# Reviewing a minibinder against GlnR

Target, the HTH-type transcriptional regulator GlnR from Bacillaceae: MKSDIPRKQACFPIRVVMDMTSLSARQIRYYEEQGLIKPSRNEGNQRMFSLDDIEKFIEIKSLIKQGVNIAGVKAIFAARQEEEMNHKDY

Starting design, a 93-residue helical minibinder: SIKKLILKILLDIIGIYFYYKEKAKKNGNSSSLKKEMKKKARKQVKEDKKILKEKDKEIFKPVAKKLDDLVDAIEEGNEKKMIKIVKKILKEN

Backbone model:
């Protein structure tokens, strides 16, 4: 299955992200402060998110529900990034 | 999981609307972009319905009907209706 839009293109305002993920604005800002998500800003200085950002929020929410704390979430993302880099070198 | 597939389908579909909305703001030519958006949204839903039918026939028919309603809302530019439909699909699956 393939999307017709670039997955890294910031085009979703925070209200849509909240509706799609059931996260509060406070939770979204918290995850940004933790360095897990780095949204862009539009001309009106509003946070704009990509498809990749929304998928990360969904994964973060799932991990928290399973009892993983924020440090654990960061460790999981870091380990996956390192694993992807090693696989890519092949 | 079927729930993860449905969420990905919904994100890809509404992403077309928001991508073209943002693009129109930057380019200032919304008429041509709106026509392109409608074409791409209809194509995306057609492909997604095929994948959904192959994956899970039991949920296909009710979800496919709501995806048609979602495309209609996108073509109307009715963001409130889009989000309402998305939330309903997610709640039911």
């Amino acid at each position: 299955m393939k999307s017709d839009i670039p997955r890294k293109q910031a085009c979703f305002p925070i209200r849509v992200v909240m509706d799609m993920t059931s996260l509060s604005a406070r939770q979204i800002r918290y995850y940004e402060e933790q360095g897990l998500i780095k949204p862009s800003r539009n001309e009106g200085n509003q946070r704009m998110f990509s498809l990749d950002d929304i998928e990360k929020f969904i994964e973060i929410k799932s991990l928290i529900k399973q009892g993983v704390n924020i440090a654990g979430v960061k460790a999981i993302f870091a380990a996956r990034q390192e694993e992807e880099m090693n696989h890519k070198d092949y | 999981s079927i729930k993860k597939l449905i969420l990905k389908i919904l994100l890809d579909i509404i992403g077309i609307y928001f991508y073209y909305k943002e693009k129109a703001k930057k380019n200032g030519n919304s008429s041509s972009l709106k026509k392109e958006m409608k074409k791409k949204a209809r194509k995306q839903v057609k492909e997604d319905k095929k994948i959904l039918k192959e994956k899970d026939k039991e949920i296909f028919k009710p979800v496919a009907k709501k995806l048609d309603d979602l495309v209609d809302a996108i073509e109307e530019g009715n963001e409130k209706k889009m989000i309402k439909i998305v939330k309903k699909i997610l709640k039911e699956n």

The site on GlnR combined its N-terminal loop, from Met1 to Pro13, with a helical surface that included Val16, Asp19, Met20, Ile54 and Ile58. The binder initially met it with helices 1, 2 and 4. Below, residues belong to the binder unless assigned to the target. All structures and effects described here are model predictions, untested by experiment.

## 1. Positions 7 and 18

The first mutant changed leucine 7 to tyrosine and phenylalanine 18 to valine. Leu7 had rested against target Ile58, and Phe18 against target Cys11, Phe12, Pro13 and Val16.

The pair was predicted to be severely damaging and was dropped. No reliable binding arrangement emerged. Valine may have been too small to replace the ring, although either substitution could have been responsible.

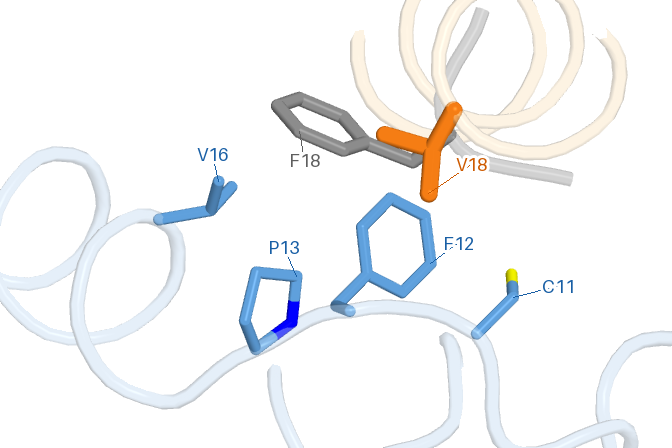
Phenylalanine 18 to valine beside target Cys11, Phe12, Pro13 and Val16, with the old side chain gray, the new one orange and target residues blue. Dashes in these pictures mark polar contacts in a single prediction; only those that persist from model to model count as bonds in the text.

## 2. Positions 11 and 83

Leucine 11, which lay against target Met20 and Ile54, went to tryptophan. Isoleucine 83, next to target Asp19, went to lysine.

This was predicted to be tolerated, and the starting design stayed. Trp11 additionally reached target Phe12 and Val16. Lys83 formed a salt bridge with target Asp19 while Lys87 lost its own, so that gain was probably just an exchange.

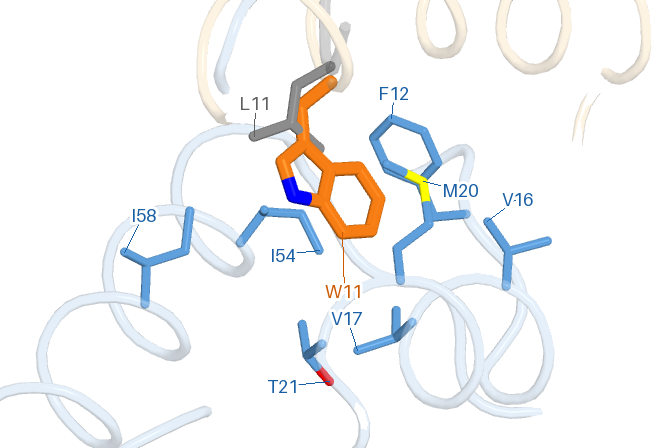
Leucine 11 to tryptophan among target Phe12, Val16, Met20 and Ile54.

## 3. Positions 7, 8, 10 and 19

This mutant took leucine 7 to tyrosine, lysine 8 to tyrosine, leucine 10 to phenylalanine and tyrosine 19 to phenylalanine. On the target, Leu7 had contacted Ile58, Lys8 Met1, and Tyr19 Ile5, Pro6 and Gln9, while Leu10 had grazed Met20.

The set was predicted to be harmless but was not kept. Phe19 retained the same partners, suggesting its hydroxyl was dispensable, and Tyr8 met target Glu55. Since Tyr7 was accommodated here, Val18 became the likelier culprit in mutant 1.

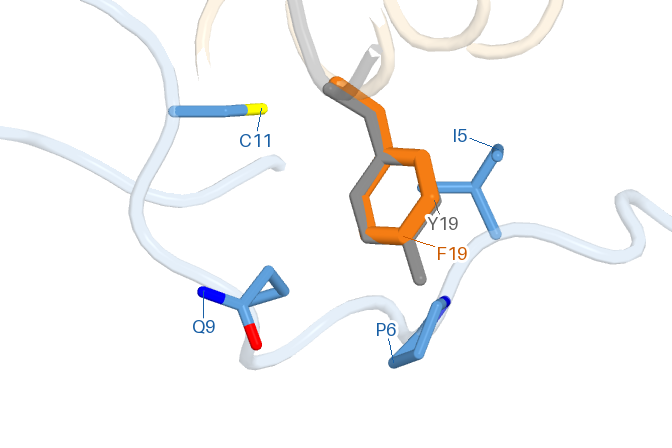
Tyrosine 19 to phenylalanine near target Ile5, Pro6 and Gln9.

## 4. Positions 7 and 18

Leucine 7 to isoleucine was paired with phenylalanine 18 to tyrosine, altering the contacts with target Ile58 and the patch around target Phe12.

Predicted to be advantageous, this mutant became the running best. Tyr18 kept target Cys11, Phe12 and Val16, while Ile7 only brushed target Ile58. Ile83 gained target Val16 and Met20, and Lys87 traded target Asp19 for Met20. Better hydrophobic packing by helix 4 may have helped, but neither substitution could be credited alone.

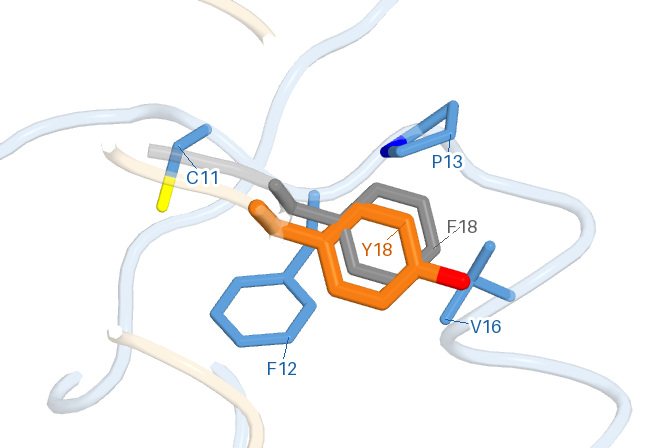
Phenylalanine 18 to tyrosine beside target Cys11, Phe12, Pro13 and Val16.

## 5. Positions 8, 40, 44 and 64

The substitutions were lysine 8 to glutamate, lysine 40 to phenylalanine, glutamine 44 to asparagine and alanine 64 to serine. Lys8 had touched target Met1 near Arg7, Lys40 had paired with target Asp4, and Gln44 had skimmed the target's N-terminus. Ala64 had no lasting contact.

The result was computed to be unfavorable and was discarded. Glu8 lost steady contact, and Phe40 lay against target Asp4 without the salt bridge, plausibly a poor trade beside a charged group.

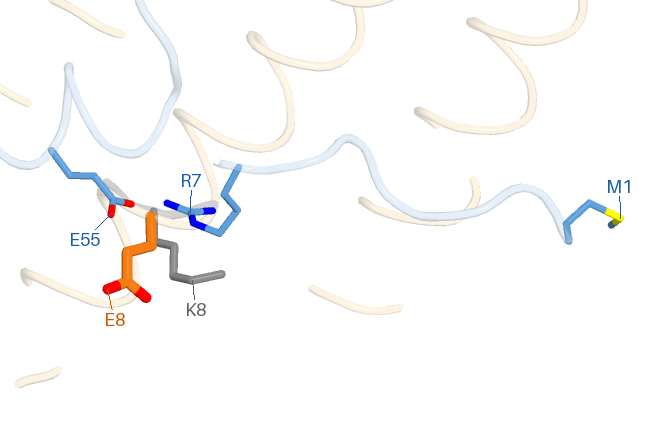
Lysine 8 to glutamate near target Met1, Arg7 and Glu55.

## 6. Positions 19, 48, 51 and 86

Here tyrosine 19 went to glycine, aspartate 48 to glutamine, isoleucine 51 to leucine and valine 86 to alanine. Tyr19 had covered target Ile5, Pro6 and Gln9, and Val86 target Met20. Ile51 and, faintly, Asp48 had touched target Met1.

This mutant was expected to be a much weaker binder and was rejected. All four positions lost most or all contact, and the binder shifted. Removing the ring and trimming Val86 probably cost packing, and glycine also tends to destabilize helices.

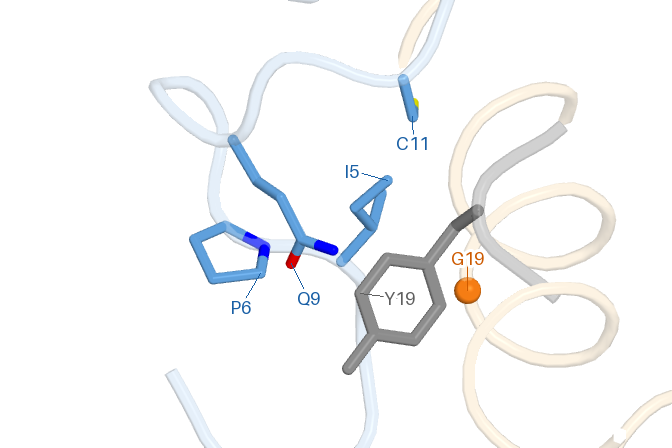
Tyrosine 19 to glycine near target Ile5, Pro6 and Gln9.

## 7. Positions 47 and 80

Glutamate 47 to lysine and lysine 80 to aspartate reversed two charges, neither in regular contact with the target.

The reversals were predicted to be harmful and were left behind. Lys47 hydrogen-bonded to the backbone of target Lys2, but Ile83 and Lys87 lost their hold on target Met20. Poorer seating of helix 4 may have outweighed the new bond.

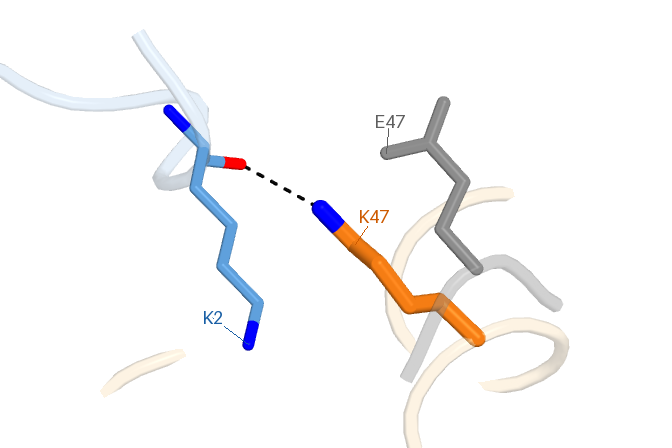
Glutamate 47 to lysine beside target Lys2.

## 8. Positions 16, 48, 51 and 90

This mutant combined isoleucine 16 to valine, aspartate 48 to glutamate, isoleucine 51 to valine and leucine 90 to tryptophan. Ile16 had grazed target Ile5, Asp48 and Ile51 had bordered target Met1, and Leu90 had contacted target Met20 and Ile58.

It was computed to be unfavorable, leaving mutant 4 in place. Every new residue touched the target, but Ile83 lost target Val16 and Val86 lost target Met20. Trp90 found no additional partners, and its bulk may have displaced these neighbors.

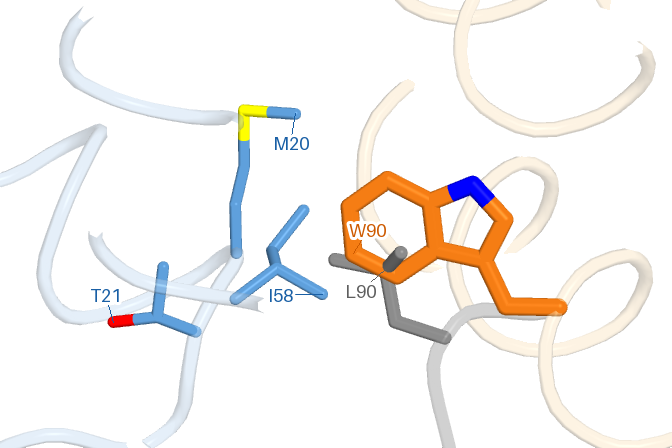
Leucine 90 to tryptophan near target Met20, Thr21 and Ile58.

## 9. Positions 12, 18, 40 and 90

Aspartate 12 went to valine, tyrosine 18 to leucine, lysine 40 to glutamate and leucine 90 to methionine. Asp12 and Lys40 had formed salt bridges with target Arg7 and Asp4, respectively. Tyr18 had covered the patch around target Phe12, and Leu90 had spanned target Met20 and Ile58.

The combination was predicted to be highly damaging and was abandoned. Both bridges vanished, Leu18 kept only target Phe12, Met90 kept only target Met20, and the binder moved. As in mutant 1, position 18 appeared to need a ring.

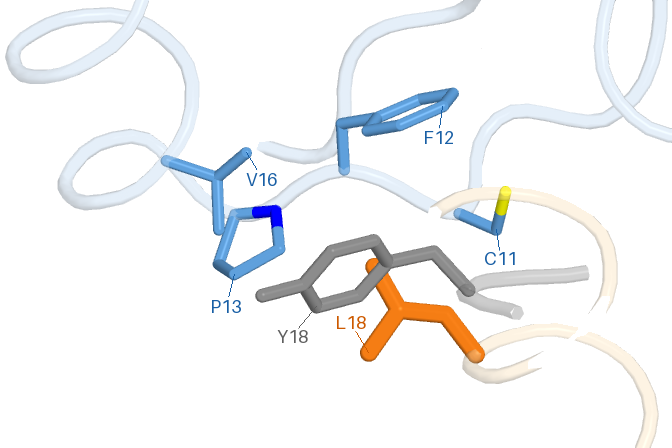
Tyrosine 18 to leucine beside target Cys11, Phe12, Pro13 and Val16.

## 10. Positions 8, 9, 22 and 87

The changes were lysine 8 to arginine, isoleucine 9 to leucine, glutamate 22 to alanine and lysine 87 to arginine. On the target, Lys8 and Ile9 had touched Met1, Glu22 Cys11 and Met48, and Lys87 Met20.

These were predicted to be tolerated, without displacing the running best. Arg8 formed a salt bridge with target Glu55, perhaps offsetting the contacts surrendered by Leu9 and Ala22. Arg87 stayed against target Met20.

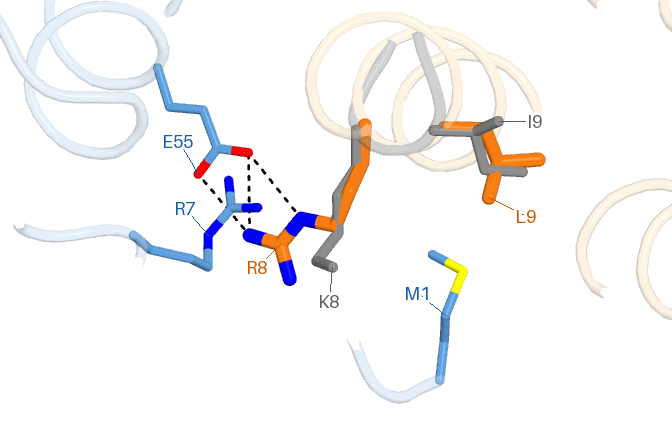
Lysine 8 to arginine and isoleucine 9 to leucine near target Met1, Arg7 and Glu55.

## 11. Positions 12, 16, 22 and 44

This mutant carried aspartate 12 to lysine, isoleucine 16 to glycine, glutamate 22 to arginine and glutamine 44 to glutamate. Asp12 had paired with target Arg7, and Glu22 had met target Cys11 and Met48. Ile16 and Gln44 had only brushed the N-terminal loop.

Computed to be very unfavorable, it was dropped. The model could not place the binder reliably. Repulsion between Lys12 and target Arg7, or a helix loosened by glycine, might explain this.

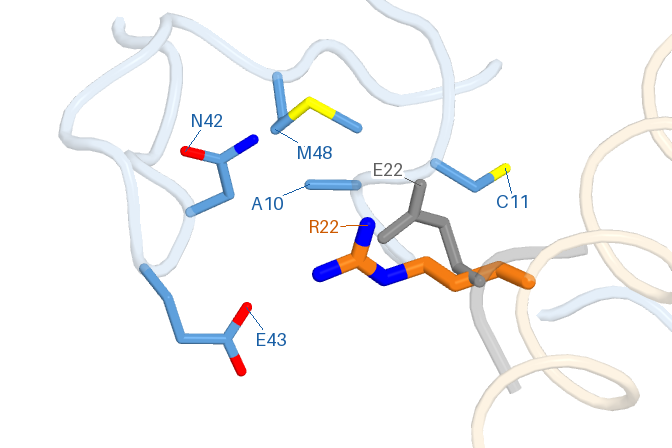
Glutamate 22 to arginine near target Ala10, Cys11, Glu43 and Met48.

## 12. Positions 12, 29, 40 and 44

Aspartate 12 went to glutamine, asparagine 29 to glycine, lysine 40 to histidine and glutamine 44 to asparagine. Asp12 and Lys40 had bridged to target Arg7 and Asp4. Gln44 had skimmed the N-terminus, and Asn29 sat in a loop without steady target contact.

The set was predicted to be helpful and became the running best. Gln12 lay against target Asp4 and Leu51 and hydrogen-bonded to the backbone of target Ile5. His40 and Asn44 both bonded to the backbone of target Ser3. Lys8 gained a salt bridge with target Glu55, and Asp48 one with target Lys2. Together these probably secured the loop better, though Asn44 had not sufficed in mutant 5.

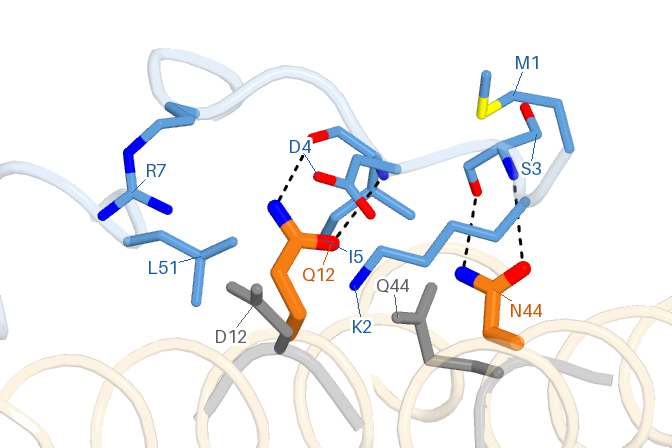
Aspartate 12 to glutamine and glutamine 44 to asparagine along target Met1 to Ile5, Arg7 and Leu51.

## 13. Positions 8, 12, 43 and 48

Next came lysine 8 to alanine, glutamine 12 to methionine, lysine 43 to methionine and aspartate 48 to proline. On the target, Lys8 had paired with Glu55, Gln12 had bonded to Ile5's backbone, Lys43 had touched Met1, and Asp48 had paired with Lys2.

A much weaker binder was expected, and mutant 12 stayed. Both salt bridges disappeared, as did the backbone bonds from positions 12 and 40. New packing on target Met1 apparently could not compensate, and proline may have distorted helix 2.

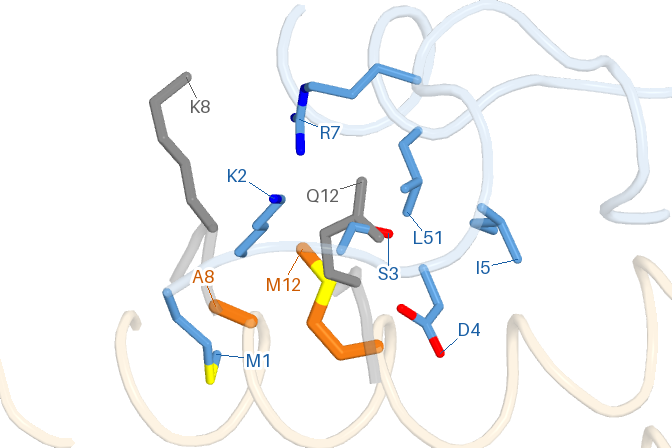
Glutamine 12 to methionine and lysine 8 to alanine near target Met1 to Ile5, Arg7 and Leu51.

## 14. Positions 22, 36, 75 and 77

Glutamate 22 to methionine accompanied glutamate 36 to lysine, glutamate 75 to valine and glycine 77 to glutamine. Only Glu22 had consistently touched the target, at Cys11 and Met48.

The mutant was predicted to be harmful and was set aside. Met22 exchanged target Met48 for Gln9, while the other three stayed out of contact. Lys8 lost its salt bridge and Ile83 lost target Val16, indirect effects with no evident cause.

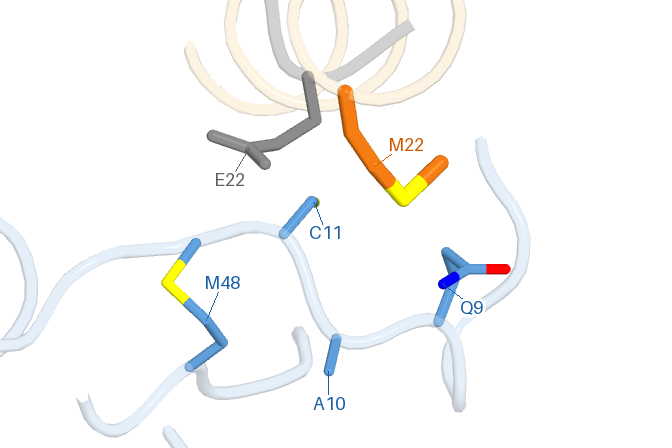
Glutamate 22 to methionine near target Gln9, Cys11 and Met48.

## 15. Positions 44 and 79

Asparagine 44 to glutamine was combined with glutamate 79 to arginine. Asn44 had bonded to the backbone of target Ser3, and Glu79 had paired with target Arg15.

This was computed to be unfavorable and was not adopted. Gln44 touched target Ser3 without the bond, Arg79 lost contact, and the salt bridges from Lys8 and Asp48 also went. Glutamine's extra length or repulsion from target Arg15 could have contributed.

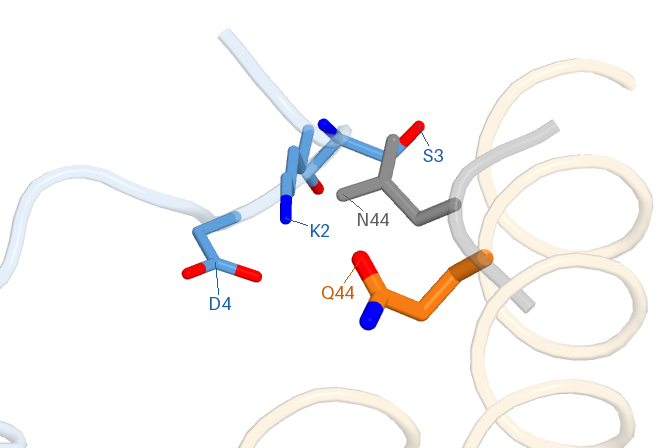
Asparagine 44 to glutamine beside target Lys2, Ser3 and Asp4.

## 16. Positions 8 and 16

Lysine 8, paired with target Glu55 near Arg7, went to glutamate. Isoleucine 16, in light contact with target Ile5, went to serine.

The pair was predicted to be severely harmful and was rejected. Glu8 merely grazed target Arg7, Tyr18 and Glu22 lost target Cys11, and Glu22 also lost target Met48. Glu8 may have been repelled by target Glu55, while Ser16 may have weakened the binder's own packing.

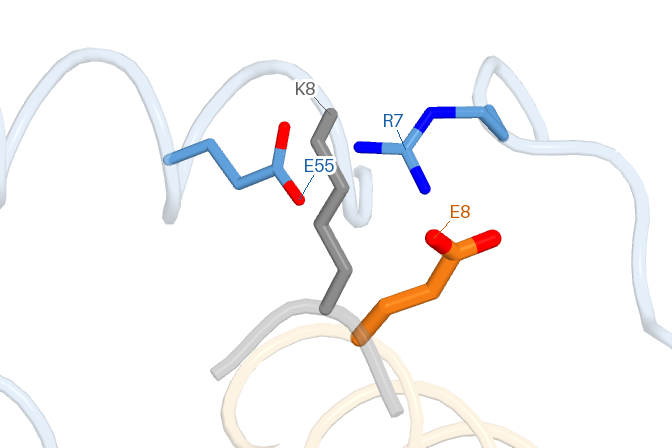
Lysine 8 to glutamate near target Arg7 and Glu55.

## What the predictions favored

The best design was mutant 12, which also carried mutant 4's substitutions and was expected to be a much stronger binder than the start: SIKKLIIKILLQIIGIYYYYKEKAKKNGGSSSLKKEMKKHARKNVKEDKKILKEKDKEIFKPVAKKLDDLVDAIEEGNEKKMIKIVKKILKEN

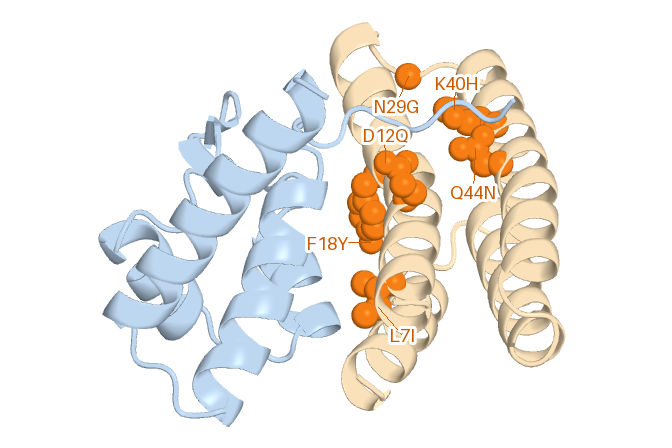
The final complex, with the target pale blue, the binder pale orange and side chains that differ from the start as orange spheres.

Because substitutions came in groups, preferences at single positions remained inferences. The predictions favored aromatic rings at 18, against target Cys11, Phe12, Pro13 and Val16, and at 19, against target Ile5, Pro6 and Gln9. Hydrophobic Ile14, Ile83, Val86 and Leu90 surrounded target Met20, and Leu11 covered target Ile54, with room for tryptophan.

Along the target's N-terminal loop, the model favored backbone hydrogen bonds from Gln12, His40 and Asn44 together. Salt bridges joined Lys8 to target Glu55, Asp48 to target Lys2 and Glu79 to target Arg15, although arginine and tyrosine were accommodated at 8 in earlier designs.

The predictions argued against aliphatic residues at 18, glycine at 19, smaller residues at 16, glutamate at 8, proline at 48 and positive charge at 12 or 79.